# Nanobody variants against an MqsR family toxin

The only tryptophan of the target, a type II toxin-antitoxin system MqsR family toxin from Gemmatimonadota, lies on a strand within a site rich in glutamates. Nanobody variants directed at this site were each compared with the baseline, the best design up to that point. Every structure and every effect on binding described here was predicted by computation, and none was measured.

Target sequence: MGLRDVRVLLVDALESGRYQHQARQAQSEKNLLATEEISAAEVVALLHRCRGSEYSTSPLHFDPATTCHVFRPVQRGERWYIKAYFLSNDAVFISVHRAEH

Starting nanobody: EVQLVESGGGVVQPGGSLRLSCAASGFTFGFGLMYWYRQAAGIERELIASIFYLGTANYADSVKGRFTISRDNSENTMYLQMNSLRAEDTGLYYCVKRNAVGSVGGRPPHIYHWGQGTLVTVSS

Predicted structure:
Amino acid sequence: MGLRDVRVLLVDALESGRYQHQARQAQSEKNLLATEEISAAEVVALLHRCRGSEYSTSPLHFDPATTCHVFRPVQRGERWYIKAYFLSNDAVFISVHRAEH
Amino acid sequence: EVQLVESGGGVVQPGGSLRLSCAASGFTFGFGLMYWYRQAAGIERELIASIFYLGTANYADSVKGRFTISRDNSENTMYLQMNSLRAEDTGLYYCVKRNAVGSVGGRPPHIYHWGQGTLVTVSS
Repeated sequence: MGLRDVRVLLVDALESGRYQHQARQAQSEKNLLATEEISAAEVVALLHRCRGSEYSTSPLHFDPATTCHVFRPVQRGERWYIKAYFLSNDAVFISVHRAEH
Repeated sequence: EVQLVESGGGVVQPGGSLRLSCAASGFTFGFGLMYWYRQAAGIERELIASIFYLGTANYADSVKGRFTISRDNSENTMYLQMNSLRAEDTGLYYCVKRNAVGSVGGRPPHIYHWGQGTLVTVSS
């Protein structure tokens, strides 16, 4: 499943409210969607800007059989980092923040 | 420590315009969701506009179509353009930042940081 298919599923999840957030020890600023500092519609816009070279996958560390999807789109000169996986019919967001570099 | 400093308030006639600014500093991760509130004497504070990081804005019905919130993330500054001002717009205008505190999954608790306010007086 490539970028285009994954984007369709994530956008659908965002637009229908079928998403949740991974619990973290880390600071809340790593997921600006969870803190409501960025809107779901704004994340959809970021996902639509993501080029193929800016998309990758990695295993979920506590369940490596699950694939995490990583998007690093650029919006107005700022690079973003969006990381999520799917759980049943929901998207689960791990990260939504500006990349530190 | 988060610091919010409003400016641009003043005395203006009905139908006039003002542009408020909010300079923000003292946070590590940039601006998130920002707000403008106002308070007339003896009345509860009223939320009048909000803006998400990438510019999505919401407005109270009382100001919709007359006020425009905007932001410049590179300058850590938020603005409120107020047009077609009315006497009932008179009040103290506050810049407000909501910060999440910690994250233990789901939706974290939030705290609010308030500026000192800038006074807008609409009178003949």

Numbering is sequential along each chain and follows no antibody scheme. In the starting model, the binder's CDR2 lay across target residues E36 to E42 and reached the tryptophan, W80, while CDR3 met target T35, E36 and E37.

## Trial 1: L33P/S103F

L33P/S103F scored below the starting design. Binder L33 in CDR1 had only grazed target E36 and E37, as S103 in CDR3 had target R24 and A26. The variant could not be placed reliably, and such light contacts did not explain the loss.

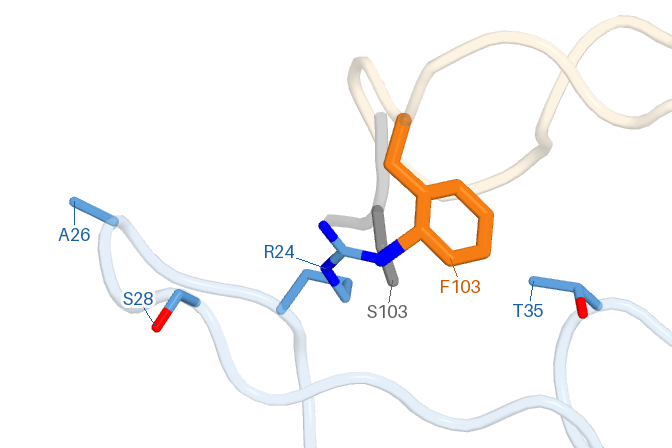
S103F, with the old side chain in gray, the new one in orange and target R24, A26, S28 and T35 in blue. Throughout, dashed lines are the polar contacts of just the one model drawn; the description keeps to bonds found in a majority of the models.

## Trial 2: G32T/L33H/V101Q

G32T/L33H/V101Q was predicted to diminish binding greatly. Binder G32 and L33 had brushed target E37, V101 had no stable partner, and the new contacts were uncertain. Replacing glycine with a branched residue may have restricted CDR1, although that change was not tested alone.

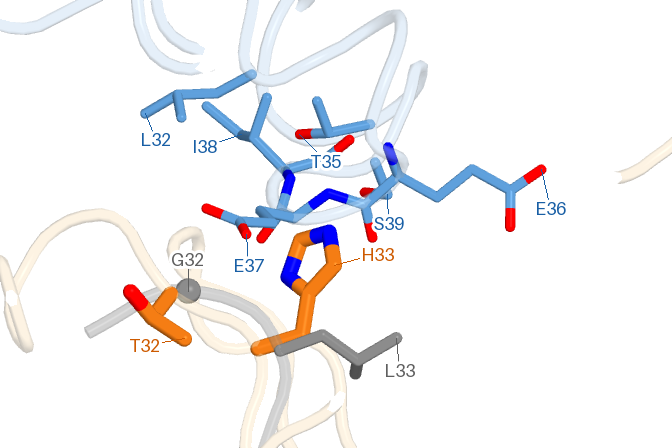
L33H and G32T, overlaid on the baseline pose, near target L32 and T35 to S39.

## Trial 3: Y53E/R98Q

The Y53E/R98Q variant was a poorer predicted binder, with no dependable pose. Binder Y53 had rested against target W80 and hydrogen-bonded to target E78 and R98, while the binder's own R98 had formed a salt bridge with target E36. Losing a ring and a positive charge, and adding a carboxylate, probably suited this acidic surface badly.

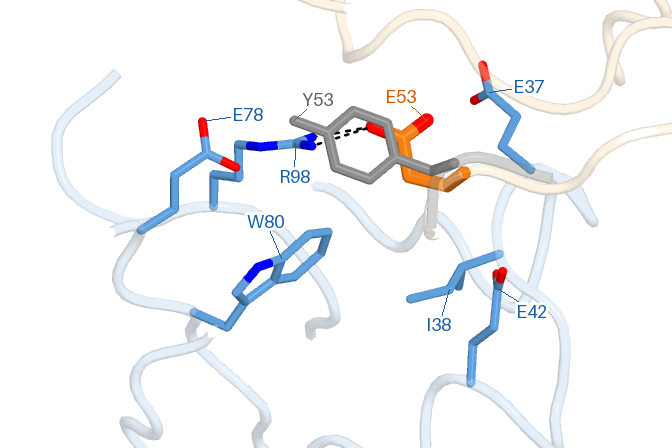
Y53E among target E37, I38, E42, E78, W80 and R98.

## Trial 4: F52H/L54Y/R98N

With F52H/L54Y/R98N, the modelled interaction became much weaker. Binder F52 had covered target E36, I38 and S39, and L54 had lain against target I38, E42 and L46. No trustworthy arrangement emerged, but greater polarity at these two positions and loss of the arginine paired with target E36 were plausible causes.

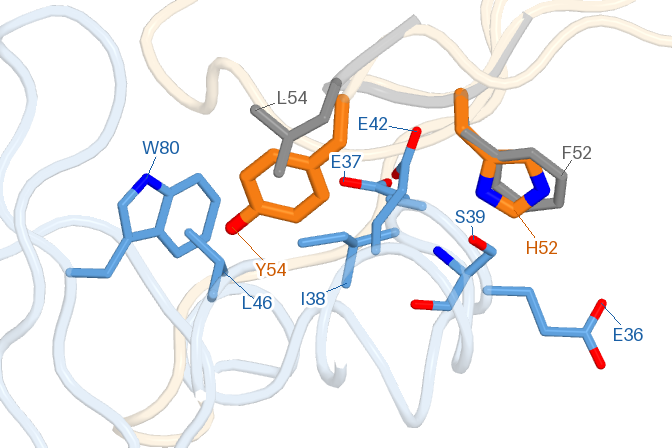
L54Y and F52H, superimposed on the baseline pose, with target I38, S39, E42 and L46.

## Trial 5: Y53K/V104E

Y53K/V104E was predicted to be harmful. Binder V104 had only skimmed target A23 and R24, so suspicion fell mainly on position 53, where lysine could offer a charge to target E78 but no flat ring to W80. The variant's placement was too uncertain to confirm this.

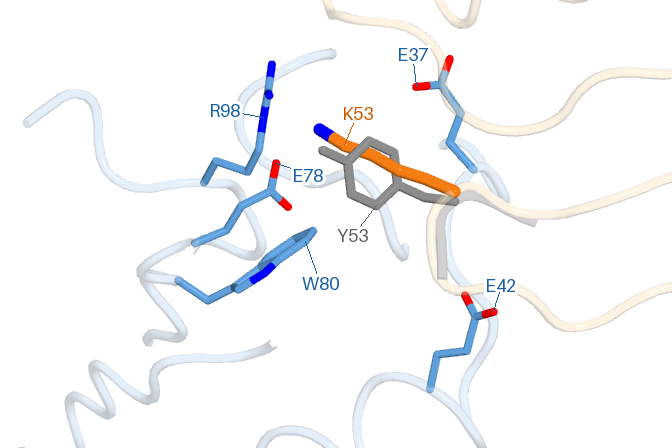
Y53K, set on the baseline pose, beside target E78, W80 and R98.

## Trial 6: Y53K/G55Y/P108Q

Y53K/G55Y/P108Q scored far below the baseline, and its contacts were unresolved. The backbone of binder G55 had hydrogen-bonded to target E42, whereas P108 had been marginal at target A34 and T35. Besides the loss of the ring at position 53, a bulky replacement for glycine may have distorted CDR2.

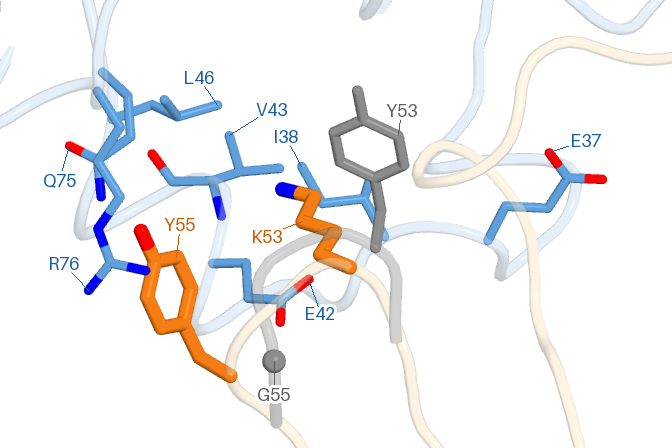
Y53K and G55Y, overlaid on the baseline pose, with target I38, E42, L46 and R76.

## Trial 7: F52K/Y53D

F52K/Y53D gave a far poorer predicted binder. It removed two adjacent CDR2 rings, one from target I38 and S39 and the other from target W80. No reliable complex was obtained, perhaps because charged side chains are costly to bury where aromatic ones had been.

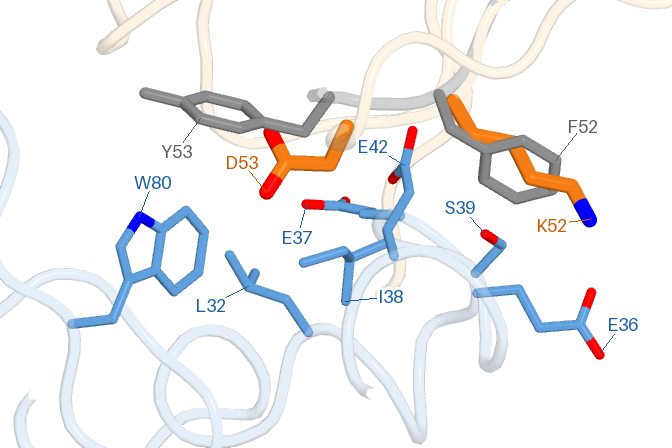
Y53D and F52K, placed on the baseline pose, near target E37, I38, S39 and W80.

## Trial 8: F29L/T56D/S103I

The modelled interaction weakened with F29L/T56D/S103I. Binder F29 had leaned on target Q27 and E29, T56 had hydrogen-bonded to target E42 through both backbone and side chain, and S103 had made little contact. Without a credible pose, the loss could not be assigned to any one mutation.

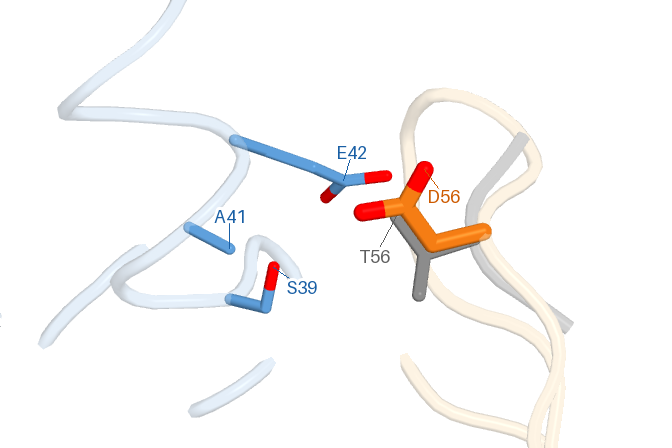
T56D next to target S39, A41 and E42.

## Trial 9: Y53K/V101L

Y53K/V101L was predicted to be very harmful, and the binder's position became uncertain. Since binder V101 had lacked a lasting contact, removal of the tyrosine from target E78 and W80 was again the likelier cause. The contacts did not explain why the loss exceeded that of Y53K/V104E.

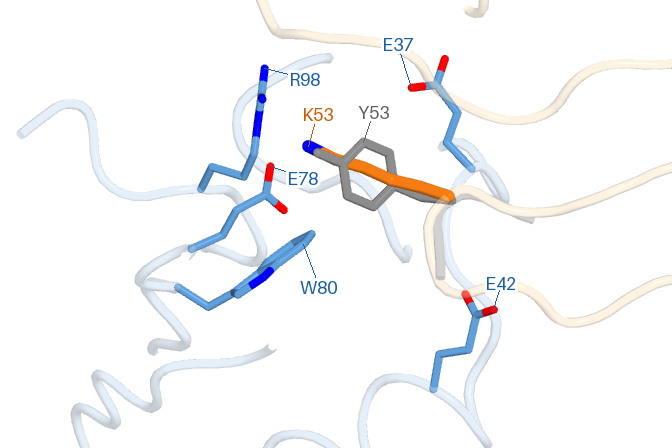
Y53K, superimposed on the baseline pose, with target E37, E42, E78, W80 and R98.

## Trial 10: L54F/T56D/S103I

L54F/T56D/S103I was predicted to boost binding and became the baseline. Binder F54 kept the leucine's contacts, extended to target Q75, R76 and W80, and added a backbone hydrogen bond to R76. Binder D56 exchanged a side-chain hydrogen bond with target E42 for one with S39, although its charge now lay close to that of E42. Binder I103 settled against target R24 and Q25, while Y53 gained target I38 and left target R98.

T56D and S103I had also appeared in trial 8, so the different outcome pointed to L54F, the retention of F29, or both.

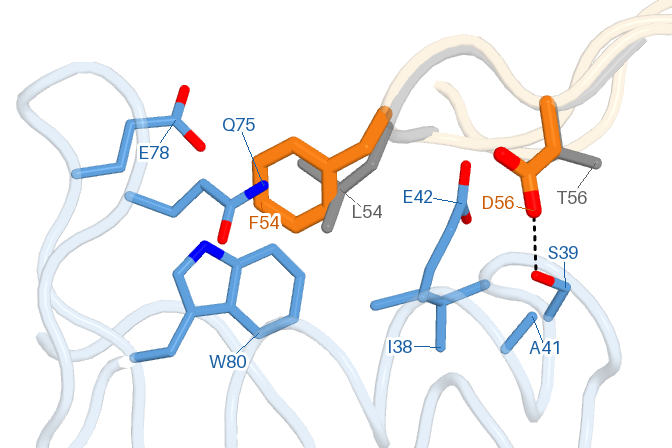
L54F and T56D with target I38, S39, E42, Q75 and W80.

## Trial 11: F29H/I103F

F29H/I103F scored above the baseline, and both mutations were carried forward. Binder H29 stayed against target E29 and also reached target L32. Binder F103 gave up the isoleucine's packing and only grazed target A23, R24 and A26. The added contact at L32 may have helped, but these shifts offered no clear explanation.

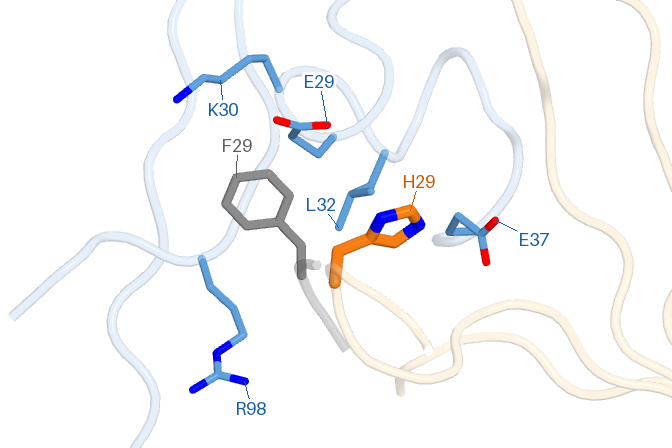
F29H near target E29, K30, L32, E37 and R98.

## Trial 12: Y53L/G55E/A100S

Predicted binding diminished sharply with Y53L/G55E/A100S, and no pose was dependable. Leucine could not reproduce the hydrogen bond from binder Y53 to target E78. Glutamate at binder position 55 may have been repelled by target E42, and serine made the small residue lying on target T35 more polar.

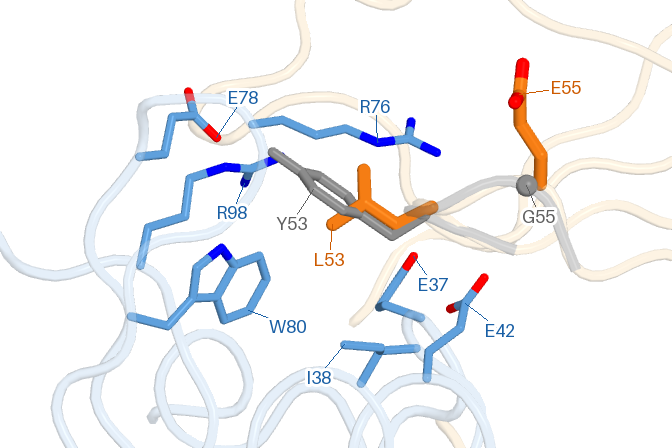
Y53L and G55E with target I38, E42, R76, E78 and W80.

## Trial 13: L33P/F54L/P109R

The L33P/F54L/P109R variant was a far better predicted binder and replaced the baseline. Binder L33 had by then been lying against target E36, with a backbone hydrogen bond to E37, whereas P33 touched both only lightly. The restored binder L54 kept backbone hydrogen bonds to target E42 and R76 and contacted L46 and W80. Neither residue at binder position 109 engaged the target consistently.

Elsewhere, binder F31 came to rest against target L32, E37 and W80. Binder H29 left target E29, F52 left target E36, and Y53 lost its backbone pairing with target E37. Proline may have shaped CDR1 so as to present F31, but it was not isolated. Any benefit probably depended on context, since L33P/S103F had scored below the start.

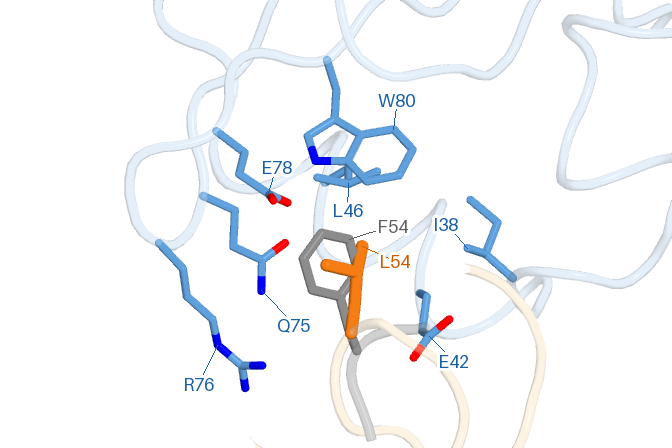
F54L among target I38, E42, L46, R76 and W80.

## Trial 14: P33L/F52T/I111T

P33L/F52T/I111T made the modelled interaction far weaker, leaving the new contacts unknown. Binder F52 had spanned target E37, I38, S39 and E42, a surface that threonine was probably too small to cover. Removing the proline may also have altered CDR1, while binder I111 had no regular target contact to lose.

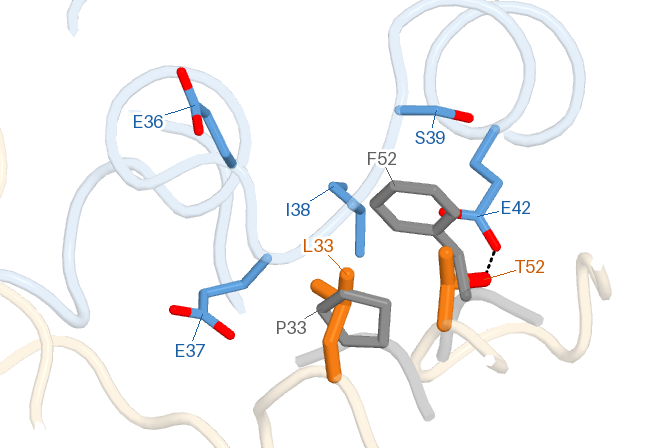
F52T and P33L beside target E36 to S39 and E42.

## Trial 15: D56N/P108R/H110S

D56N/P108R/H110S scored far below the baseline. Binder N56 preserved the aspartate's contacts with target S39 and E42, and R108 formed a salt bridge with target E36. However, binder S110 lost the histidine's hydrogen bond to the target T35 backbone and its contact with E36. Binder R98 moved its hydrogen bond from the backbone of target E36 to that of T35, A100 left target T35, and F52 left target E37. The new charge pair apparently did not compensate for a looser fit along this stretch.

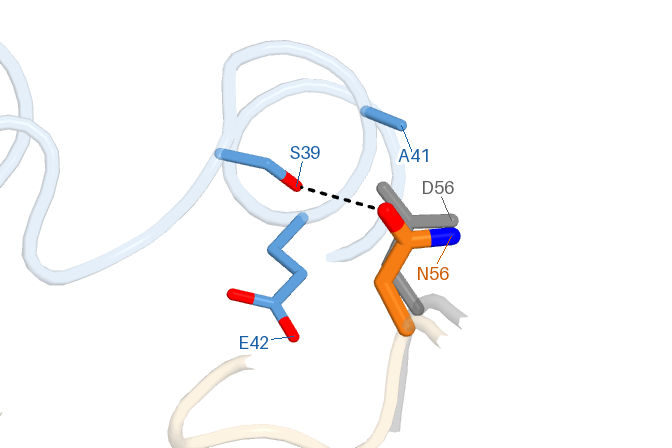
D56N with target S39, A41 and E42.

## Trial 16: G55H/D56K

G55H/D56K was predicted to be strongly harmful. Both binder positions had made backbone hydrogen bonds to target E42, and D56 had also bonded to target S39. Although lysine complements glutamate in charge, the variant had no well-defined placement, possibly because the larger side chains disturbed this backbone arrangement.

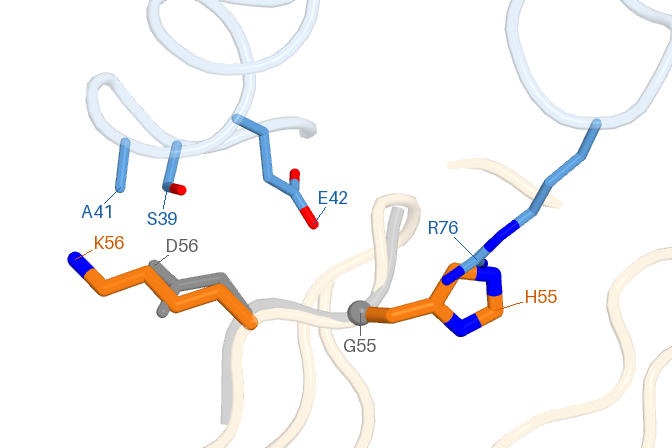
D56K and G55H, overlaid on the baseline pose, near target S39, A41, E42 and R76.

## Trial 17: G32R/F52K/H110N

G32R/F52K/H110N yielded a much poorer predicted binder that could not be positioned with confidence. Binder G32 had paired backbone to backbone with target E37, F52 had covered target E37 to S39, and H110 had held target T35 and E36. Added positive charge seemingly could not substitute for this close fit.

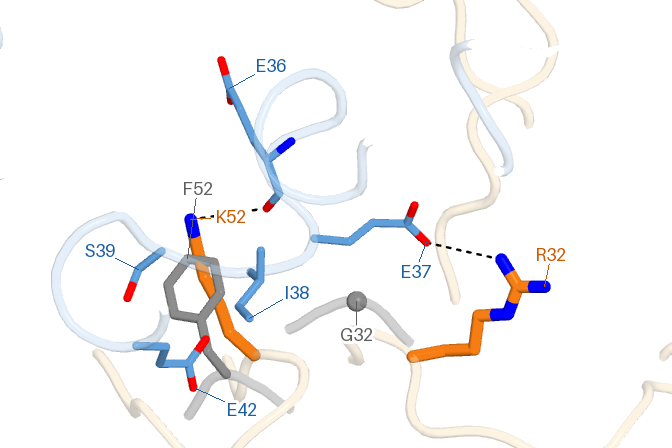
F52K and G32R with target E36, E37, I38, S39 and E42.

## The combined mutations: F29H/L33P/T56D/S103F/P109R

The best design overall came from trial 13 and was a far better predicted binder than the start, with a confidently modelled interface. It carried F29H/L33P/T56D/S103F/P109R, position 54 having returned to leucine.

Final nanobody: EVQLVESGGGVVQPGGSLRLSCAASGFTHGFGPMYWYRQAAGIERELIASIFYLGDANYADSVKGRFTISRDNSENTMYLQMNSLRAEDTGLYYCVKRNAVGFVGGRPRHIYHWGQGTLVTVSS

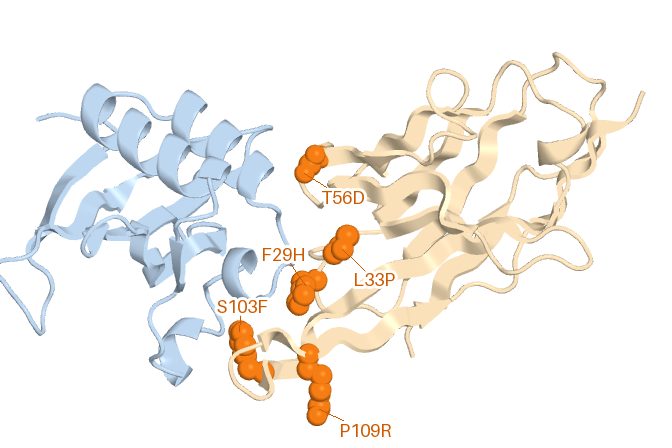
The whole final complex, with the target in pale blue, the binder in pale orange and side chains that differ from the start as orange spheres.

## What the predictions favored

The predictions favored aromatic and nonpolar side chains at the centre of the interface: binder F31 and Y53 around target W80, F52 over target E37 to S39, and leucine or phenylalanine at position 54 against target L46. The tyrosine also supplied a hydrogen bond to target E78. Every variant that replaced binder F52 or Y53 scored lower, though always alongside other mutations.

Target E37 and E42 were held by backbone hydrogen bonds, which argued for keeping glycine at binder positions 32 and 55, with a short polar residue at 56 to reach target S39. In CDR3, the best model used small A100, aromatic F103 and compact P108 around target T35, while binder R98 and H110 bonded to the backbone of target E36 and T35, respectively.

The models disfavored variants that traded the CDR2 rings for charges, enlarged those glycines or removed binder H110. Despite the acidity of the site, they appeared to reward close packing and backbone hydrogen bonding more than extra lysines or arginines at the interface.